The binder covers a mostly helical surface of an aspartyl-phosphate phosphatase of the Spo0E family, from Bacillaceae. Nonpolar side chains mingle there with glutamines, a tyrosine and an aspartate, and a loop adds a leucine and an asparagine.

Target: MLLFKLVQTEKKIMEYQQAMYDLAKASGLNDPHVLSISQKLDKEILFFQKNSINQPKVPKYKPVVRF

Starting minibinder, 94 residues: QLEIMLDLISGESLSIKEIKIALRFFLRTLAIEPGISESETNEYNELADKVIDVGDDDKEALKEIIDEAEKLIKDSPEVKKEFVKAARKALKSN

Modelled complex:
């Protein structure tokens, strides 16, 4: 079920990014909940990176473009 | 979204701690971008780890990390360069 877990992780990453932005804008980056969200985001991103190495061969975005 | 992160780092009167949080967020997001090489992923994650280790009052250590990030994203889209510029400006205001 790794692929399903990766899809769920990607959704969590996007949700945490938006939540972090909304809260930081409303309460500032020093709000303790902003730090809590950032720590959860770190865990999801590291899980995604470790496990996606074997999966993503077709990028959703353009790769790094040379001049 | 990198534009969201740019908006966060462009805030006024950010403390060094706040800049660290935004910079970690930026670097971790870069590490998972599609099409990025494993070597680049490792470099972004290593920089993010370094940010965690910077003291909340260590302006010079954070400046060095921003300098390294600038080198890594030199050939990247404009929004990434704008983030690094904004982070540097925010740090100078401290």
């Amino acid at each position: 079920m790794l692929l399903f877990k990766l899809v769920q992780t990607e959704k969590k990453i996007m949700e945490y990014q938006q939540a972090m932005y909304d809260l930081a804008k409303a309460s500032g980056l020093n709000d303790p909940h902003v730090l809590s969200i950032s720590q959860k985001l770190d865990k999801e991103i590291l899980f995604f990176q470790k496990n996606s190495i074997n999966q993503p061969k077709v990028p959703k975005y353009k790769p790094v473009v040379r001049f | 979204q990198l534009e969201i992160m740019l908006d966060l780092i462009s805030g006024e009167s950010l403390s060094i701690k706040e800049i660290k949080i935004a910079l970690r967020f930026f670097l971790r997001t870069l590490a998972i971008e599609p099409g990025i090489s494993e070597s680049e992923t490792n470099e972004y994650n290593e920089l993010a780890d370094k940010v965690i280790d910077v003291g909340d009052d260590d302006k010079e250590a954070l400046k060095e990390i921003i300098d390294e990030a600038e080198k890594l994203i030199k050939d990247s889209p404009e929004v990434k360069k704008e983030f690094v510029k904004a982070a540097r400006k925010a740090l100078k205001s401290n």

Initially, binder helix 1 lies against target Tyr21, helix 2 runs from target Leu29 to Phe48, and helix 3 meets target Gln49. All structures and binding effects here are computed rather than measured. Each step mutates the baseline, the best binder so far.

## Step 1: F25I

The predicted binding outcome for F25I, relative to the baseline, is a loss. Binder Phe25 rests against target Gln17, Met20 and Leu41, whereas the variant cannot be placed reliably. A smaller, branched isoleucine probably cannot span the surface that the ring covers.

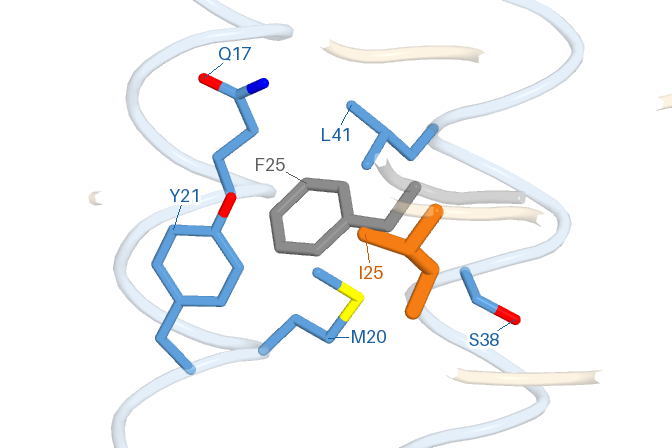
F25I near target Gln17, Met20 and Leu41, with the old side chain gray, the new one orange and target residues blue. Dashes in these pictures mark polar contacts in a single prediction; only those that persist from model to model count as bonds in the text.

## Step 2: N45V

Set against the baseline, N45V shows inferior predicted binding. Binder Asn45, on helix 3, hydrogen-bonds to target Gln49. Valine's side chain cannot do so, which may explain why no dependable complex emerges.

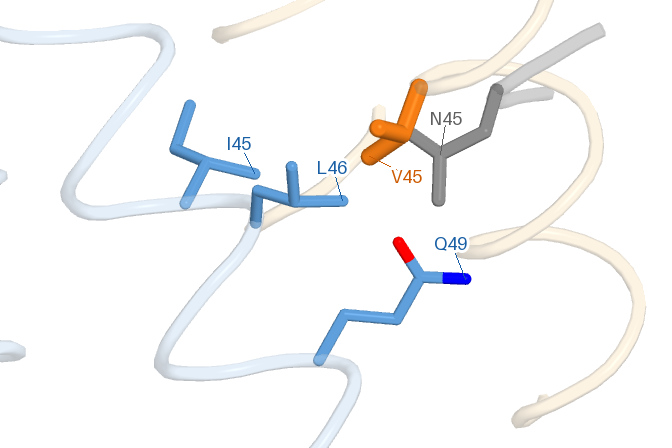
N45V beside target Ile45, Leu46 and Gln49.

## Step 3: K17H+T41H

With K17H+T41H, the complex is expected to form less readily. Binder Lys17 only grazes target Asn30, while binder Thr41 sits against target Gln49. A histidine ring might crowd that glutamine, but the variant's placement is uncertain and neither mutation is tested alone.

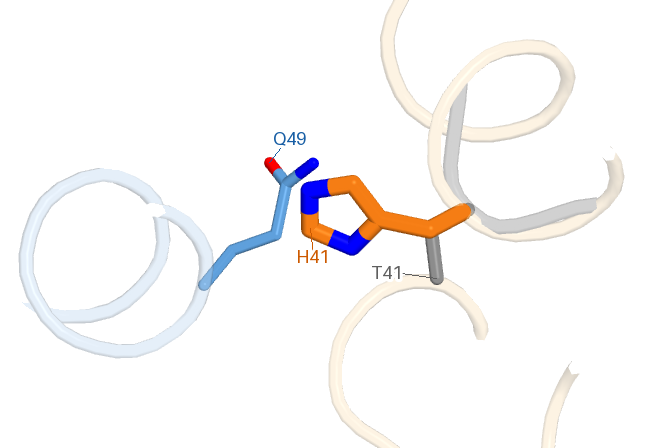
T41H, overlaid on the baseline pose, beside target Gln49.

## Step 4: R28Y

Following R28Y, the binder is predicted to bind less tightly. Its Arg28, on helix 2, lies along target Asp42 and Ile45 and forms a salt bridge with the aspartate. Tyrosine offers bulk without positive charge, a plausible reason that the variant finds no clear binding position.

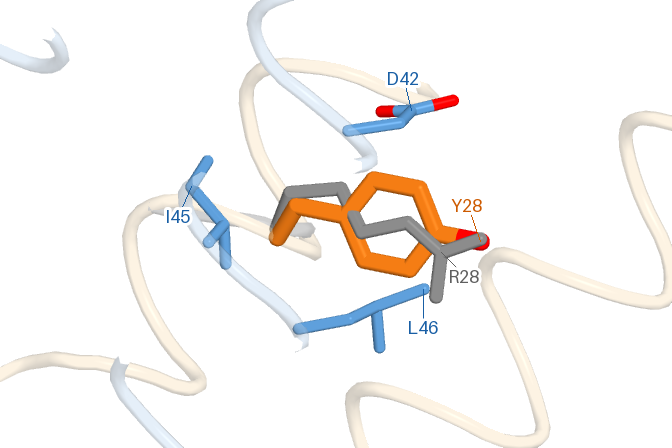
R28Y, overlaid on the baseline pose, near target Asp42, Ile45 and Leu46.

## Step 5: E18L+R28V+E38Q

The computed outcome for E18L+R28V+E38Q is a loss. Binder Glu18 contacts target Leu29 and Asn30, and binder Glu38 brushes target Ile53. Valine cannot reproduce the salt bridge of binder Arg28, but with simultaneous mutations and no trustworthy new structure, the cause stays open.

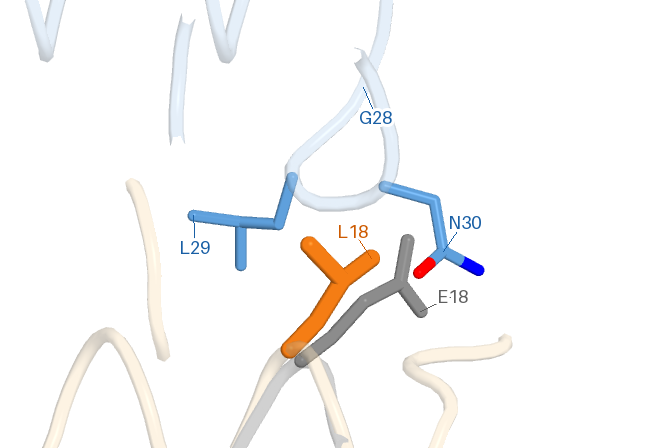
E18L, overlaid on the baseline pose, near target Gly28, Leu29 and Asn30.

## Step 6: E18Q+R24K+R28H

The E18Q+R24K+R28H variant is inferior to the baseline in modelled binding, and its contacts are unresolved. Binder Arg24 and Arg28 both pair with target Asp42. Lysine has a shorter reach and histidine is mostly neutral, so that pairing may suffer, although neutralizing binder Glu18 could also contribute.

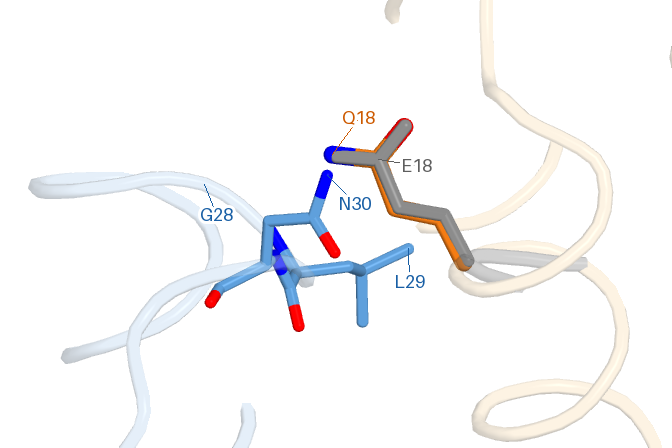
E18Q, overlaid on the baseline pose, beside target Leu29 and Asn30.

## Step 7: I4Y+D7W+S15T

If the binder undergoes I4Y+D7W+S15T, its complex is predicted to form less readily. Binder Ile4 and Asp7 both touch target Tyr21, while binder Ser15 skims target Asn30. The variant has no settled placement; perhaps the large new rings overcrowd the target tyrosine.

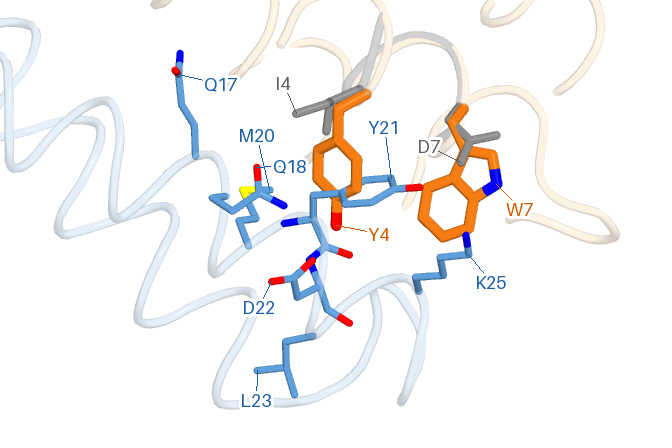
I4Y+D7W, overlaid on the baseline pose, near target Gln18, Tyr21 and Lys25.

## Step 8: S15Y+I21V+G35D

After S15Y+I21V+G35D, predicted binding is weaker and the bound arrangement uncertain. Binder Ile21 leans on target Leu29, and valine shortens that side chain by a carbon. The binder's loop residues Ser15 and Gly35 make little or no target contact, but replacing them could alter the loops' shapes.

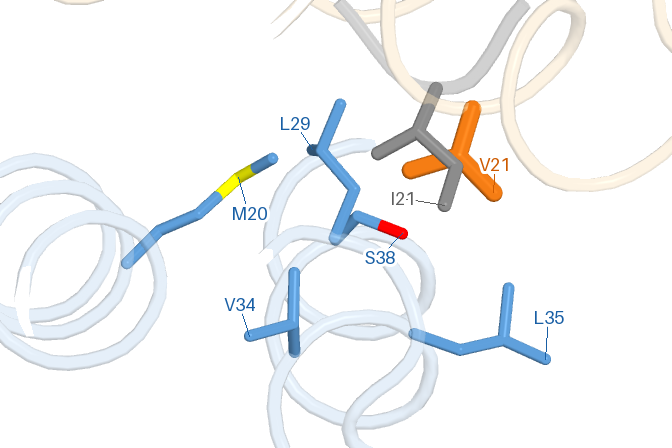
I21V near target Met20, Leu29, Val34 and Leu35.

## Step 9: D7E+I21V+K80I

Compared with the baseline, D7E+I21V+K80I is a predicted loss, with no reliable structure. It again trims binder Ile21 and also lengthens Asp7, which hydrogen-bonds to target Tyr21. Binder Lys80 makes no lasting target contact. The recurrence of I21V is suggestive, but does not isolate its effect.

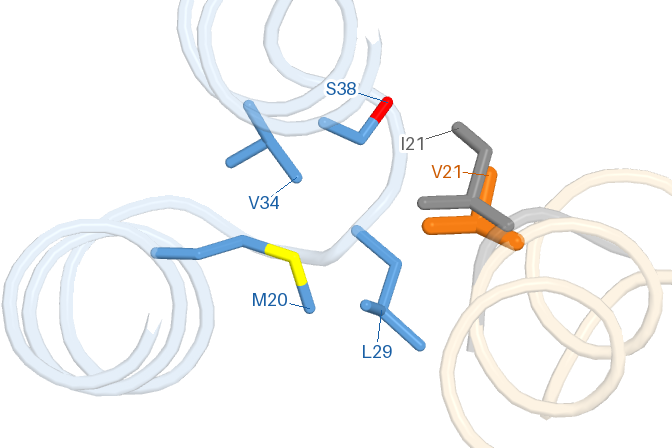
I21V beside target Met20, Leu29, Val34 and Ser38.

## Step 10: D7A

Set against the baseline, D7A has inferior computed binding. Alanine lacks the carboxylate through which binder Asp7 can accept a hydrogen bond from target Tyr21. The variant's position is poorly defined, suggesting that helix 1 depends on this contact in the present baseline.

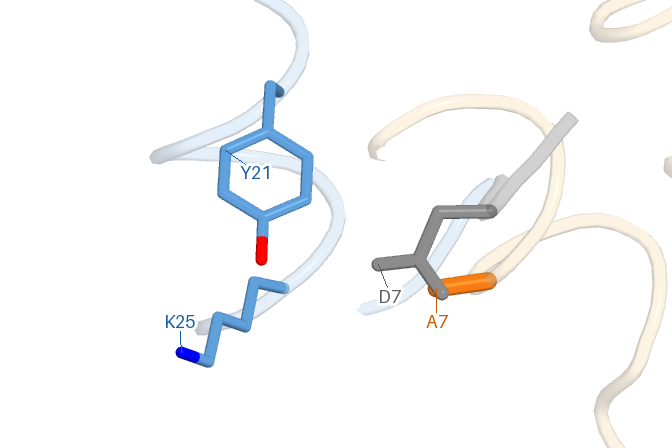
D7A near target Tyr21 and Lys25.

## Step 11: S15Q

With S15Q, the complex is expected to form about as readily as before. Either side chain in this binder loop only glances off target Asn30. Elsewhere, target Lys25 gains a salt bridge to binder Asp7 and contact with binder Leu8, without evident benefit. The mutation is not kept.

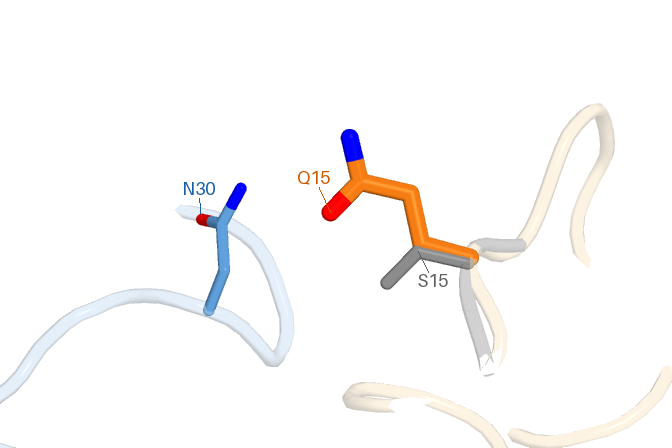
S15Q beside target Asn30, with the old binder overlaid on the new pose.

## Step 12: L8I

Following L8I, the binder is expected to hold the target less tightly. Binder Leu8 nestles against target Tyr21, but the isoleucine variant yields no convincing complex. These side chains are isomers, so shape is the likely issue: isoleucine branches closer to the backbone.

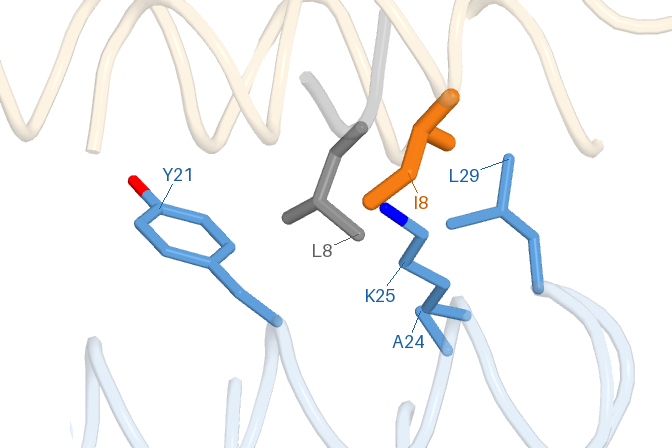
L8I near target Tyr21, Ala24, Lys25 and Leu29.

## Step 13: R28N

The modelled outcome for R28N is a loss, and the new contacts cannot be assigned. Short, neutral asparagine seems unable to replace either the salt bridge to target Asp42 or the packing along target Ile45. Together with R28Y, this suggests that neither polarity nor bulk alone is enough.

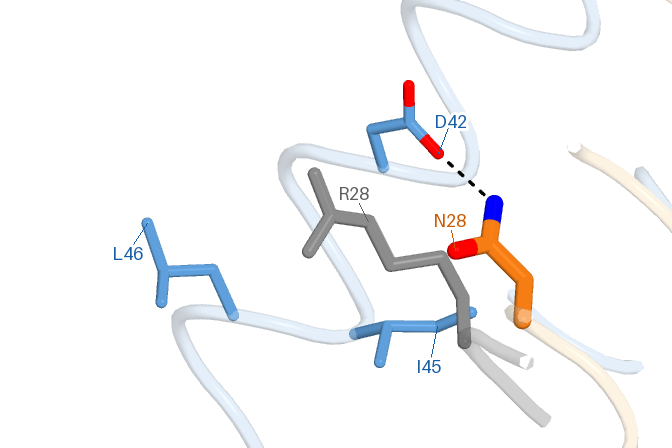
R28N beside target Asp42, Ile45 and Leu46.

## Step 14: L8E

The L8E variant falls below the baseline in predicted binding and has no well-defined docking position. Glutamate replaces a nonpolar contact to target Tyr21 with a charge that is probably costly to shield from water.

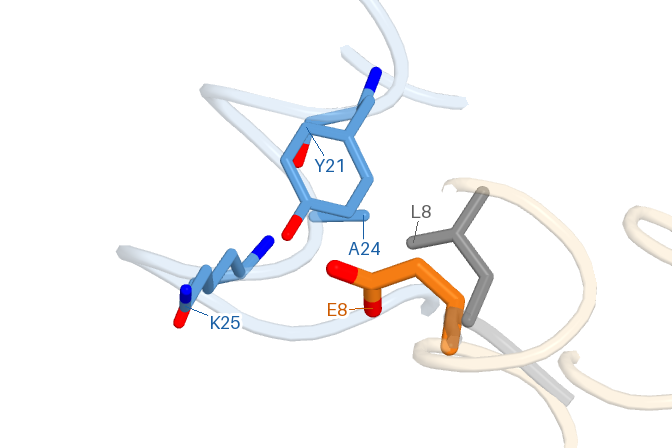
L8E, overlaid on the baseline pose, near target Tyr21, Ala24 and Lys25.

## Step 15: Q1M+A31S

If the binder undergoes Q1M+A31S, its complex is predicted to form more readily. Binder Gln1 and Ala31 scarcely reach the target. In their place, Met1 packs against target Gln17, and Ser31 hydrogen-bonds to target Gln49, partly through backbone atoms. Binder Asp7 also gains a salt bridge to target Lys25, and binder Leu8 meets target Ala24. Either mutation could be responsible, and both enter the baseline.

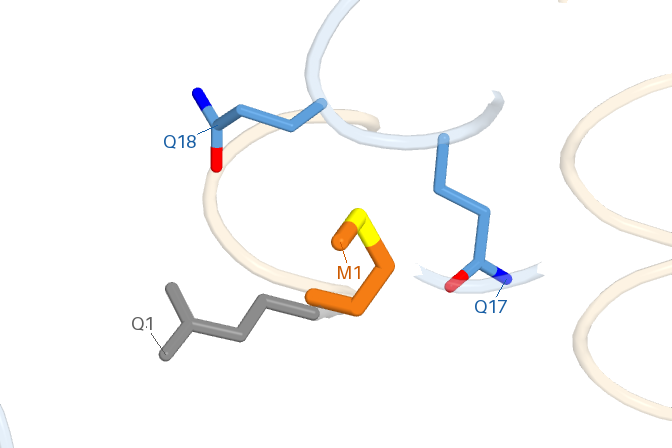
Q1M beside target Gln17 and Gln18.

## Step 16: T41A

Following T41A, the binder is predicted to bind more tightly than the updated baseline. Alanine still touches target Gln49, but that glutamine trades its hydrogen bonds with binder Ser31 and Asn45 for bonding with binder Asn42. Binder Asn45 now rests on target Leu46. The smaller, helix-favoring alanine may let helix 3 settle more comfortably, and it is carried forward.

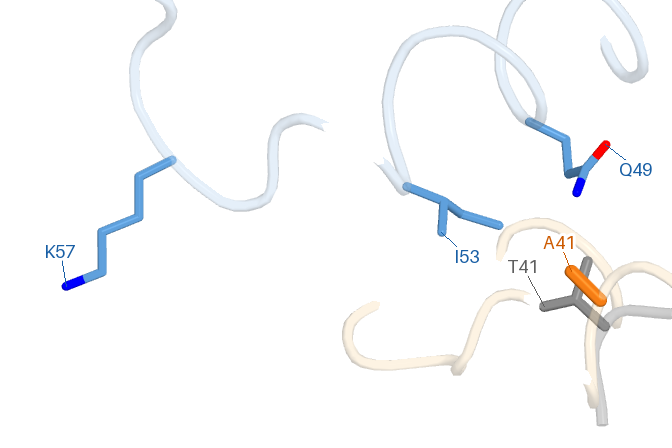
T41A near target Gln49, Ile53 and Lys57.

## Step 17: I4K+I36T+A41S

The predicted outcome for I4K+I36T+A41S, relative to the baseline, is a large gain. Binder Lys4 retains contact with target Tyr21, plausibly through its long hydrocarbon stem. Binder Ser41 stays small while adding a hydrogen bond to target Gln49, and loop position 36 has no persistent target contact before or after.

Binder Met1 and Met5 now also meet target Tyr21, with Met1 reaching target Gln18 as well. Meanwhile, binder Asp7 gives up that tyrosine and its salt bridge to target Lys25. All three mutations are kept, though their separate contributions are unknown.

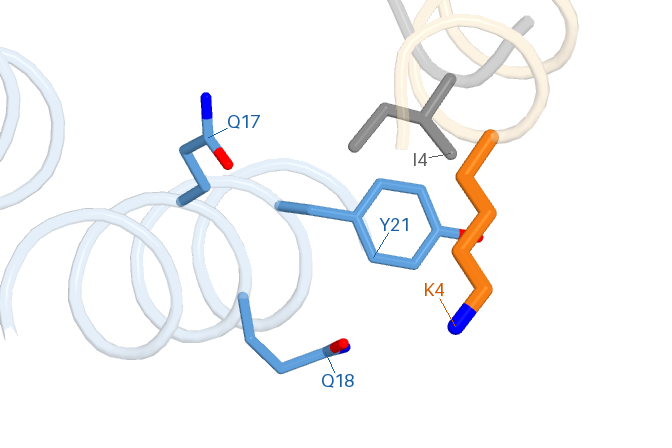
I4K beside target Gln17, Gln18 and Tyr21.

## The resulting interface

The best design overall carries Q1M+I4K+A31S+I36T+T41S. It ranks far above the start in predicted binding, and its interface is modelled with confidence.

Final sequence: MLEKMLDLISGESLSIKEIKIALRFFLRTLSIEPGTSESESNEYNELADKVIDVGDDDKEALKEIIDEAEKLIKDSPEVKKEFVKAARKALKSN

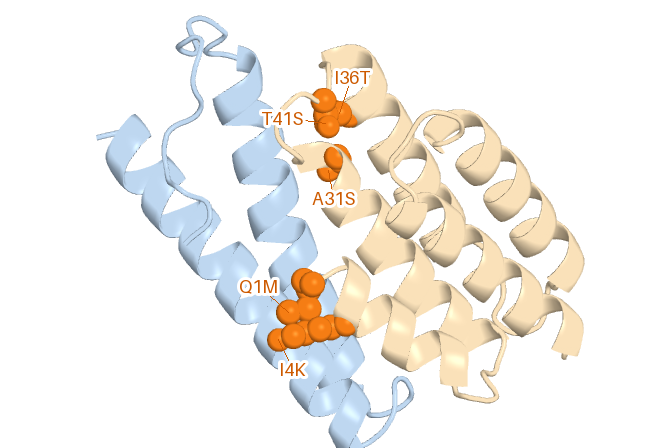
The final complex, with the target pale blue, the binder pale orange and side chains that differ from the start as orange spheres.

The predictions favor a binder whose helix 2 combines nonpolar packing with positive charge. Single mutations support a phenylalanine ring at position 25, against target Met20 and Leu41, and arginine at 28, paired with target Asp42. Binder Arg24 shares that aspartate, while binder Glu18, Ile21, Thr29 and Ile32 extend the interface, although their individual importance is untested.

Around target Tyr21, the predictions favor leucine at binder position 8, accompanied in the best design by long, flexible side chains at 1, 4 and 5. Target Gln49 appears to suit a small residue at binder position 41, alanine or serine, with hydrogen-bonding partners nearby.

The same predictions argue against neutral replacements for binder Arg28, isoleucine at 25, isoleucine or glutamate at 8, and valine at 45. Alanine at 7 is also disfavored, at least while binder Asp7 still holds the target's tyrosine.